Shaping a nanobody against a MarR-type protein

An aspartate on the target sits where two nanobody arginines and a stretch of loop backbone meet. That target is an HTH marR-type domain-containing protein from Levilactobacillus, possibly just one domain of it. Every structure and binding outcome here comes from a prediction model rather than an experiment.

The target sequence: MGMEFAFKNGIRGFSQRLHEVIDQLDDTDLGLLQVLLDIAVNPDQEITFKAIGEQLAVTPKELDHILMRLEHFGLITWQADPVQVAK

The starting nanobody: QVQLQESGGGLVQPGGSLRLSCAASGSLGLILSMGWYRQAPGKQREQVATIELGVDTDYADSVKGRFTISRDNAKNTVYLQMNSLKPEDTAVYYCNAEILRGSGRRYNSWGQGTQVTVSS

Predicted complex (target, then binder):
Amino acid sequence: MGMEFAFKNGIRGFSQRLHEVIDQLDDTDLGLLQVLLDIAVNPDQEITFKAIGEQLAVTPKELDHILMRLEHFGLITWQADPVQVAK
Amino acid sequence: QVQLQESGGGLVQPGGSLRLSCAASGSLGLILSMGWYRQAPGKQREQVATIELGVDTDYADSVKGRFTISRDNAKNTVYLQMNSLKPEDTAVYYCNAEILRGSGRRYNSWGQGTQVTVSS
């Protein structure tokens, strides 16, 4: 399953929000954020749930939960890529 | 644990240039910032330049306009381009990374230091 994501209000807005919620993030949250930052510096890289899940050693359900947490905290927006799912 | 590998130090004439590199390897958590500090003999270690989350830069007043910190988009490597070097820039330059772990825990990792000497 592919996905699209963006840092809410760009990287500077993300930085400001990160400092506001920093105490509420666990190691798994931070691991995903580091992966997303690494992807952001290489925009030609294909993004799939499988690849991210393997890198973080989490299931697709766990990955979905972490993504929803990060979105709830106002750090990112994301959605599954319907074209990747249909294939 | 994050490990930092520094390179690029050396001897250079006044007015010359050097480029320092610092590559971060290892992992766990988020690299909040990377940067360069320096320590001259008999002085306290001072901040030279930092970059937060790869974008937000800060410089010591003494190096503004002469030094540039940047990040390699393909990896966790930062550079310090040092132009118009002066004898007072002579110091051991240390790379630093601030790592964020869960529940707001922060750690600093330091490189071994690289000597920069500006002398006729």
């Amino acid at each position: 399953m592919g996905m699209e994501f963006a840092f809410k209000n760009g990287i500077r807005g993300f930085s400001q929000r990160l400092h506001e919620v920093i105490d509420q993030l666990d190691d798994t949250d931070l691991g995903l954020l580091q992966v997303l930052l690494d992807i952001a510096v290489n925009p030609d890289q294909e993004i799939t749930f499988k690849a991210i899940g393997e890198q973080l050693a989490v299931t697709p359900k766990e990955l979905d939960h972490i993504l929803m947490r990060l979105e709830h905290f106002g750090l990112i927006t994301w959605q599954a890529d319907p074209v990747q799912v249909a294939k | 644990q994050v490990q930092l590998q520094e390179s690029g130090g050396g001897l250079v004439q006044p007015g010359g240039s050097l480029r320092l590199s610092c590559a971060a390897s290892g992992s766990l958590g988020l690299i909040l910032s990377m940067g360069w500090y320096r320590q001259a003999p008999g002085k306290q270690r001072e901040q030279v330049a930092t970059i937060e989350l790869g974008v937000d830069t800060d410089y010591a007043d003494s190096v503004k306009g002469r030094f540039t910190i940047s990040r390699d988009n393909a990896k966790n490597t930062v550079y310090l381009q040092m132009n118009s070097l002066k004898p007072e820039d002579t110091a051991v330059y240390y790379c630093n990374a601030e790592i964020l772990r869960g529940s707001g825990r922060r750690y600093n990792s330091w490189g071994q230091g690289t000597q920069v000497t500006v002398s006729s």

Numbering runs sequentially along each chain, without an antibody scheme, and residues are the nanobody's unless assigned to the target. Our aspartate is target Asp27, met by Arg101, Gly102 and Arg105 of CDR3. CDR1 lies against target Leu30, Leu33 and Gln34, and CDR2 along the helix from target Ile11 to His19. Each step modifies the current lead, the best design so far.

We begin with Asp56 to Arg and Gly102 to Leu. The predicted consequence is greatly weakened binding. Asp56 had a salt bridge with target Arg12, and Gly102 a backbone hydrogen bond to target Asp27. The variant cannot be placed reliably, so repulsion between arginines and crowding in CDR3 remain guesses.

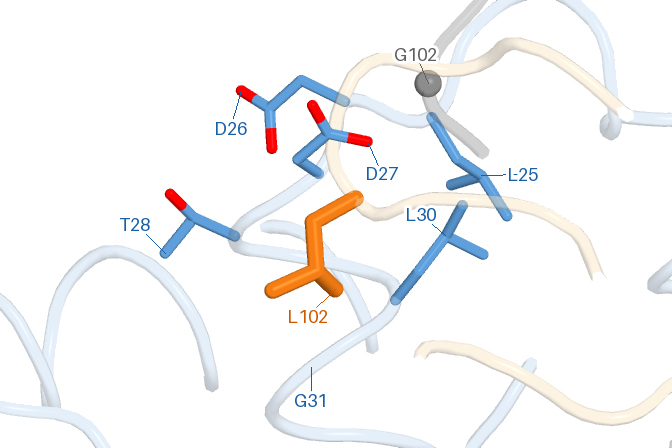
Gly102 to Leu, overlaid on the earlier pose near target Asp27, with the old residue gray, the new orange and the target's blue. Throughout, dashed lines are the polar contacts of just the one model drawn; the text goes by what most predictions agree on, which may be fewer bonds.

A quick pass on Ile31 to Asp with Leu32 to Thr: modelled binding seems to suffer badly. The backbone of Ile31 bonded to target Gln34, while Leu32 only grazed target Leu18. No dependable pose emerges, but a new charge beside this largely hydrophobic surface may be costly.

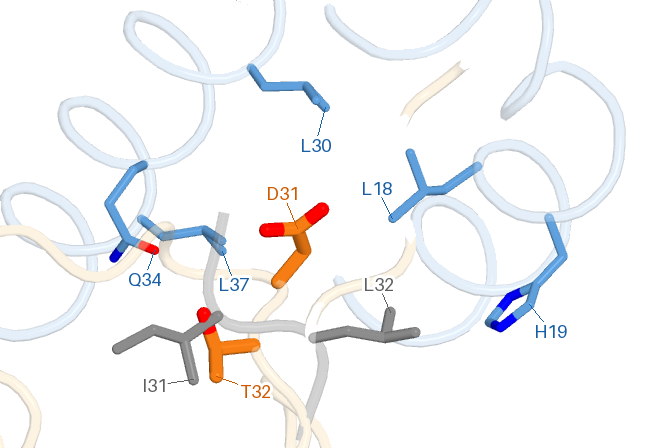
Ile31 to Asp and Leu32 to Thr, overlaid on the earlier pose near target Leu18 and Gln34.

In the variant with Leu100 to Asp and Gly102 to Thr, predicted recognition is far poorer. Leu100 rested against target Ile22 and Leu30, where a carboxylate would probably shed water without finding a partner. Threonine could also distort the backbone that meets target Asp27. The new geometry is uncertain.

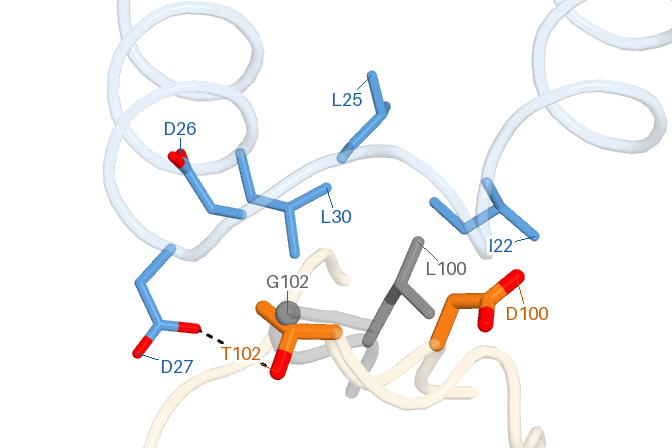
Leu100 to Asp and Gly102 to Thr, with target Ile22, Asp27 and Leu30.

We try Leu32 to Met with Gly102 to Thr; binding drops sharply, per the model. There is again no trustworthy pose. Leu32 hardly met the target, so suspicion falls on losing the glycine, which can adopt backbone angles that threonine resists, though neither substitution is tested alone.

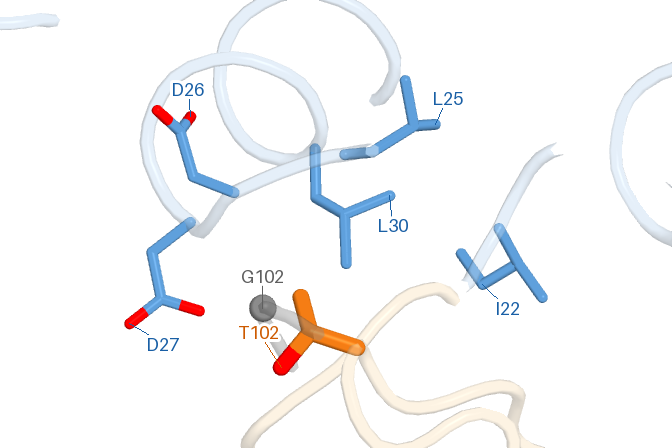
Gly102 to Thr, with target Leu25, Asp26 and Asp27.

Next come Ile31 to Tyr and Asp56 to Tyr, and the computed consequence is strengthened binding. Position 31 keeps its backbone bond to target Gln34. Tyr56 trades the salt bridge for packing against target Ile11 and Arg12, plus a hydrogen bond to that arginine's backbone, and Leu53 now reaches target Ile11 too. Broader packing plausibly outweighs the lost charge pair. Both tyrosines enter the current lead.

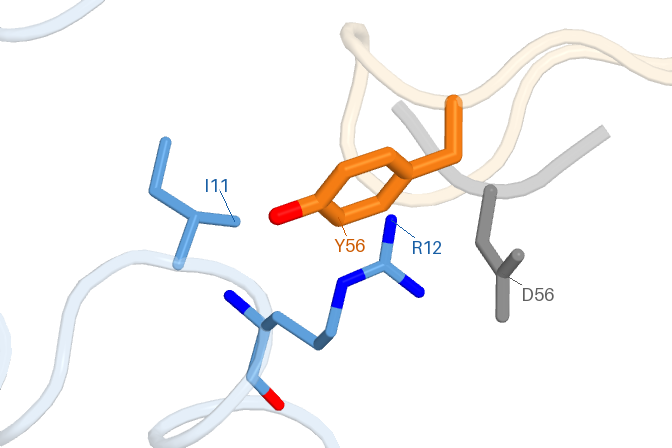
Asp56 to Tyr, with target Ile11 and Arg12.

A quick look at Gly29 to Gln with Ser103 to His: the pair seems to help predicted binding. Gln29 only brushes the target. His103 retains serine's backbone pairing with target Leu25, adds a hydrogen bond to the backbone of target Asp23 and leans on target Asp26, perhaps steadying the loop. Elsewhere, Leu28 meets target Asp27 and framework Asn73 bonds to the backbone of target Asp38. Both substitutions carry forward.

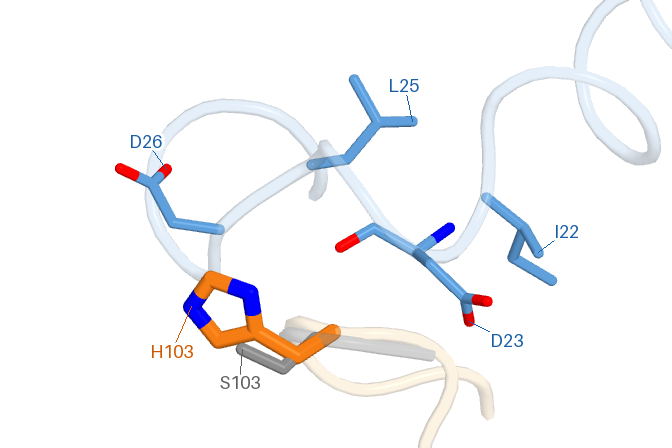
Ser103 to His, with target Asp23, Leu25 and Asp26.

With Asp58 to Asn and His103 to Gly, modelled recognition is poorer. Position 58 has no lasting contact either way. Gly103 still pairs with the backbone of target Leu25, but histidine's other contacts vanish, as does the Asn73 bond. This suggests that the histidine side chain contributes.

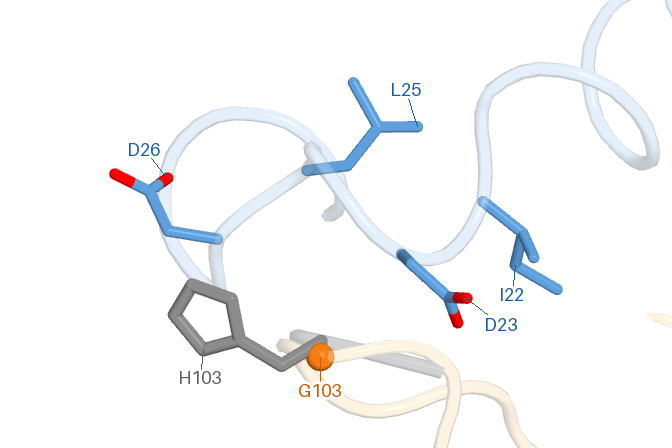
His103 to Gly, with target Asp23, Leu25 and Asp26.

We try Leu30 to Ile with Tyr56 to Arg; predicted binding falls steeply. The nanobody's Leu30 nestled among target Leu18, Leu30, Leu33 and Gln34, and Tyr56 covered target Ile11 and Arg12. Without a reliable pose, we can only suspect that isoleucine's branching fits poorly or that the arginines repel.

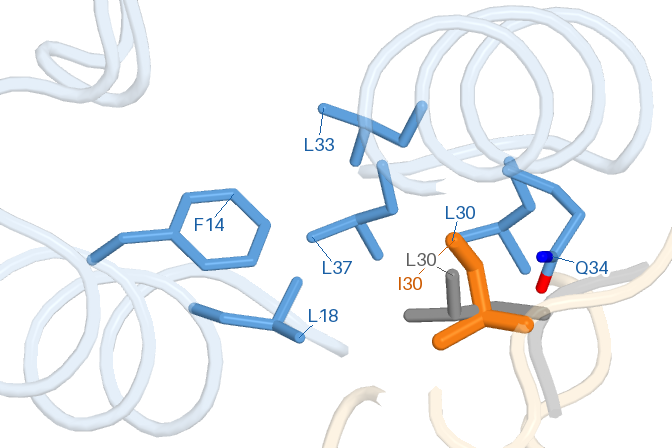
Leu30 to Ile, with target Leu18, Leu30, Leu33 and Gln34.

For Tyr31 to Asp with Leu53 to Thr, the expected consequence is much weaker binding. Tyr31 lay against target Gln34, and Leu53 against target Ile11, Phe14 and Ser15. Both replacements are smaller and more polar, probably sacrificing packing, though their placement is unresolved.

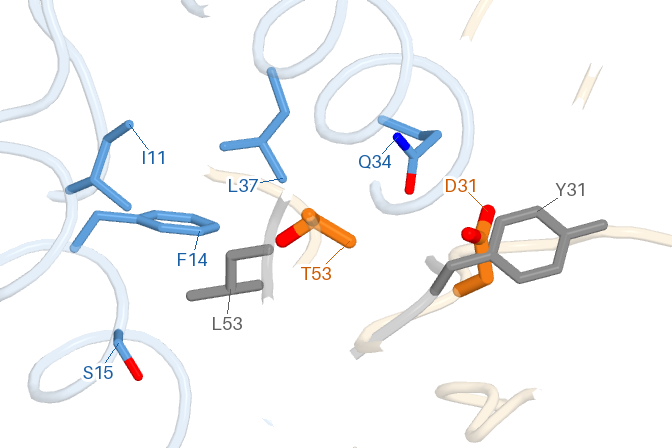
Tyr31 to Asp and Leu53 to Thr, overlaid on the earlier pose near target Ile11, Phe14 and Gln34.

A quick pass on Leu28 to Glu with Arg101 to Ile: computed binding seems badly hurt. Both original residues met target Asp27, by packing and by a salt bridge respectively. The model settles on no pose, but adding an acid while removing a positive charge should be unfavorable beside an aspartate.

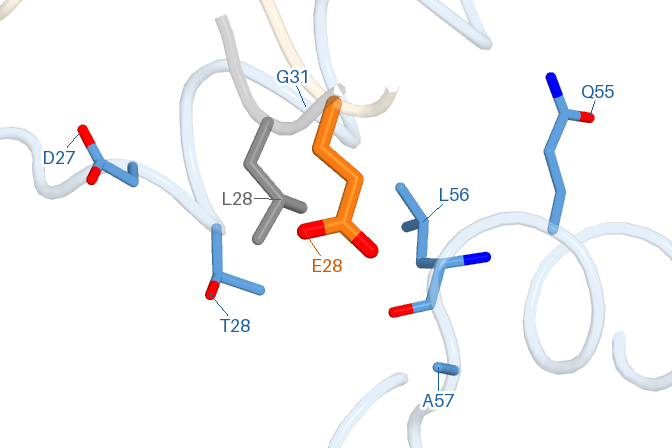
Leu28 to Glu, overlaid on the earlier pose near target Asp27 and Thr28.

In the variant with Leu28 to Ile and Arg101 to Lys, predicted recognition is poorer. Ile28 shifts from target Asp27 onto target Gly31, Gln34, Val35 and Gln55. Lys101 merely skims target Asp27, and the salt bridges from positions 101 and 105 both disappear. Positive charge alone may not replace arginine's reach and forked hydrogen bonding.

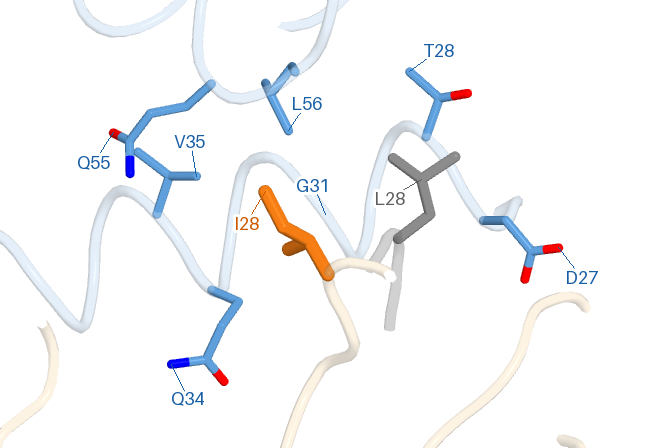
Leu28 to Ile, with target Asp27, Gln34, Val35 and Gln55.

This step tries Tyr31 to Val with Arg101 to Leu; binding plunges, per the model. Val31 keeps the backbone bond to target Gln34 but loses the ring's packing, and Leu101 cannot form a salt bridge with target Asp27. Leu28, Leu53 and Asn73 lose contacts too, so the damage appears to spread.

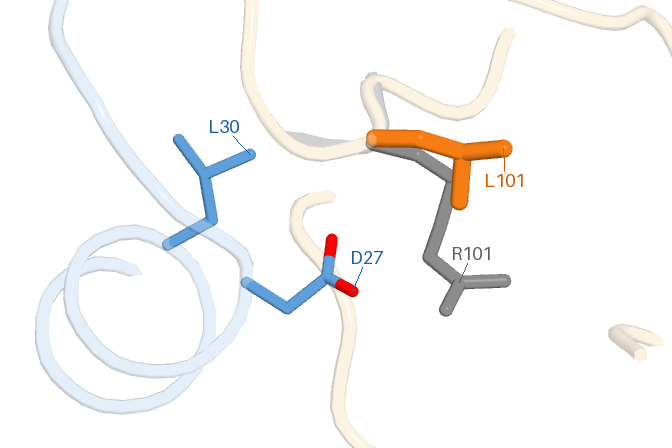
Arg101 to Leu, with target Asp27 and Leu30.

The predicted consequence of Gly54 to Asp with Arg106 to Trp is severely weakened binding. Glycine grazed target Val41; Asp54 presses against it, but brings negative charge near target Asp38, which loses its bonds to Arg71 and Asn73. Repulsion is the likely cause, since position 106 gives up only a faint touch on target His19.

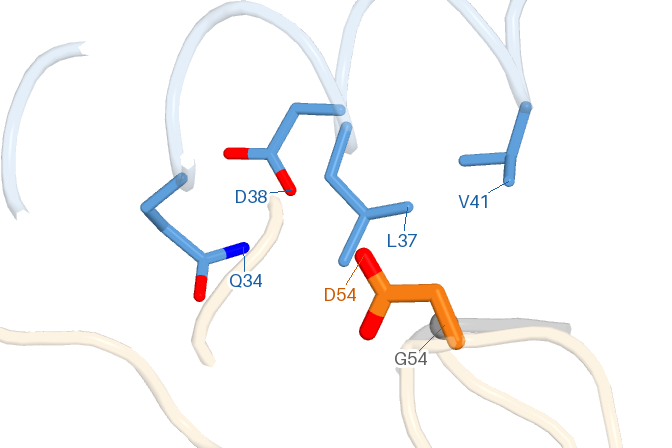
Gly54 to Asp, with target Asp38 and Val41.

A brief look at Leu28 to Val with Leu100 to Lys: they seem to hurt modelled binding greatly. Val28 loses steady contact with the target. Lys100 still lies along target Ile22 and Leu30 and gains a salt bridge with target Asp23, but leaves target Leu18, while His103 loses its backbone pairing with target Leu25. The new charge pair apparently cannot repay such losses.

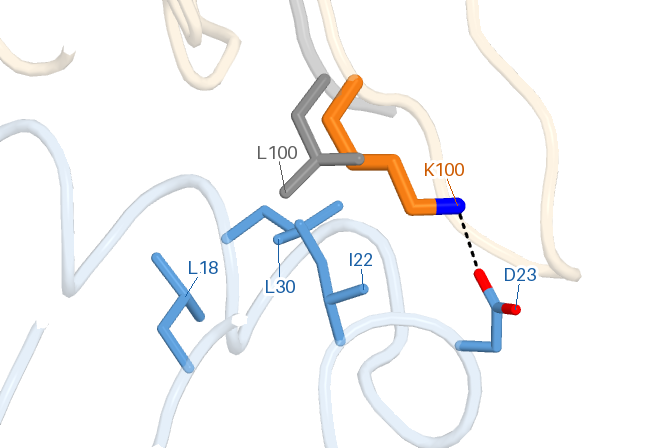
Leu100 to Lys, with target Leu18, Ile22, Asp23 and Leu30.

With Leu30 to Tyr and Glu52 to Asp, computed recognition is far poorer. In the current lead, Glu52 scarcely reaches target Arg12, whereas Leu30 sits among the target's leucines. Tyrosine may be too bulky there, although no credible pose shows this.

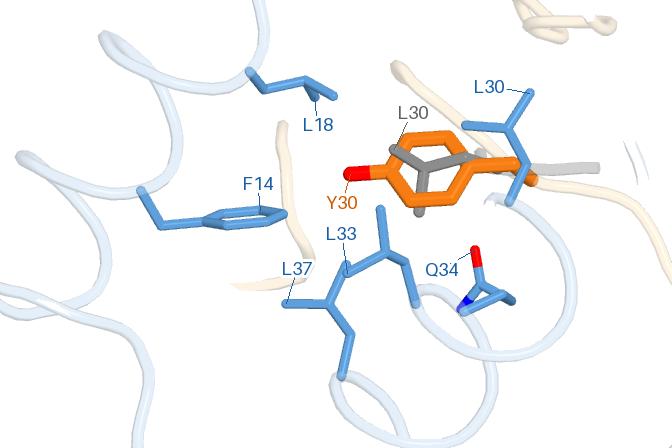
Leu30 to Tyr, with target Leu18, Leu30 and Leu33.

We try Leu30 to Val with Leu100 to Val; binding drops, per the model. Both shorter side chains keep some packing, but neither reaches target Leu18, and Val30 also loses target Leu33. The Arg101 salt bridge goes as well. Length seems to matter alongside hydrophobicity.

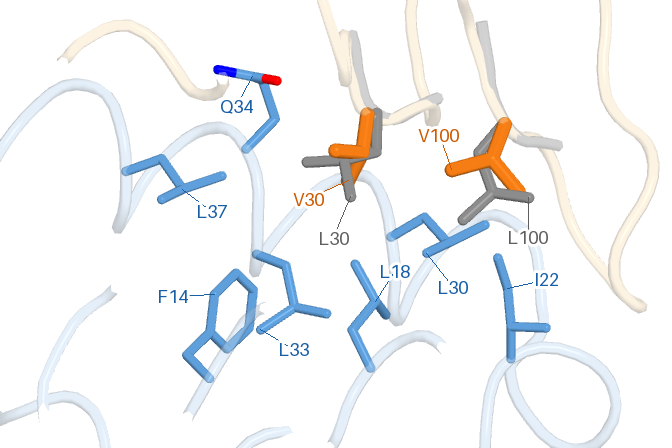
Leu30 to Val and Leu100 to Val, with target Leu18, Ile22, Leu30 and Leu33.

For Gln29 to Val with Ile99 to Val, the predicted consequence is strengthened binding. Position 29 still only brushes the target, position 99 has no stable contact before or after, and Arg105 loses its salt bridge with target Asp27. The contacts do not explain this gain. Both valines join the current lead.

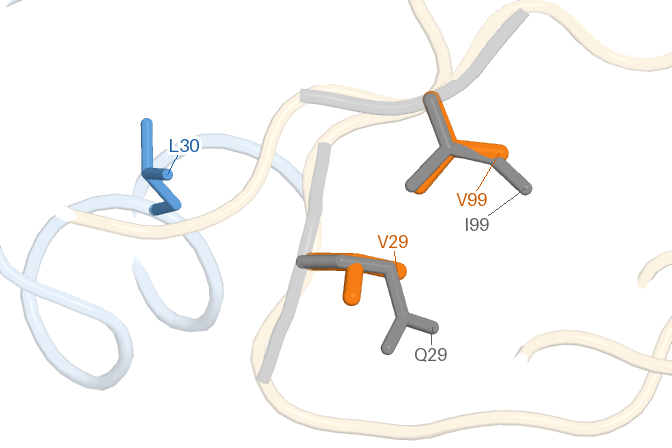
Gln29 to Val and Ile99 to Val, with target Leu30.

A quick pass on Leu30 to Asn with Gly102 to Phe: predicted binding seems to suffer heavily. A polar amide replaces the leucine against target Leu30, Leu33 and Gln34, and a large ring replaces the glycine bonded to target Asp27. Either could be disruptive, and the variant has no convincing placement.

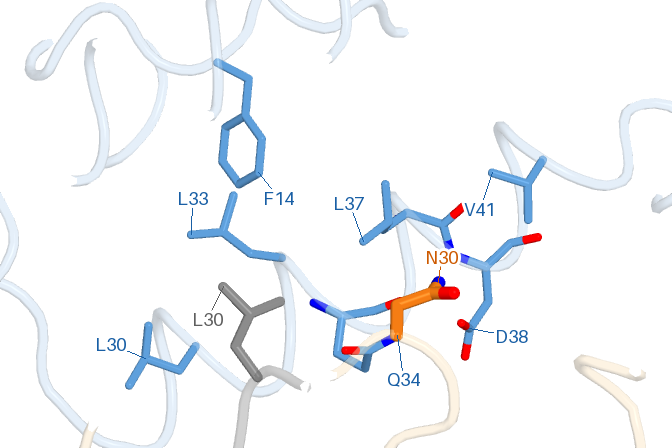
Leu30 to Asn, overlaid on the earlier pose near target Leu30, Leu33 and Gln34.

The best design overall therefore carries Val29, Tyr31, Tyr56, Val99 and His103. It is predicted to bind far better than the start, with a confidently modelled interface.

Its sequence: QVQLQESGGGLVQPGGSLRLSCAASGSLVLYLSMGWYRQAPGKQREQVATIELGVYTDYADSVKGRFTISRDNAKNTVYLQMNSLKPEDTAVYYCNAEVLRGHGRRYNSWGQGTQVTVSS

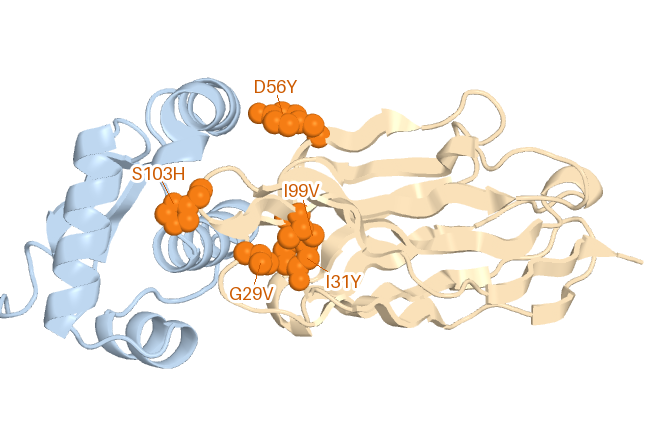
The final complex, with the target pale blue, the nanobody pale orange and side chains that differ from the start as orange spheres.

So what does this target want? Substitutions came in pairs, so individual preferences are inferences. The predictions favor leucines at 30 and 100 against the target's hydrophobic helical surface, with Leu53, Val55 and an aromatic Tyr56 around target Ile11, and Tyr31 on target Gln34. At the acidic patches, they favor Arg101 and a flexible Gly102 for target Asp27, His103 along the neighboring target loop, and Arg71 and Asn73 for target Asp38. They disfavor acids near those aspartates or at 31, arginine facing target Arg12, any side chain at 102, and changes to the shape or polarity of the leucines at 30, 53 and 100.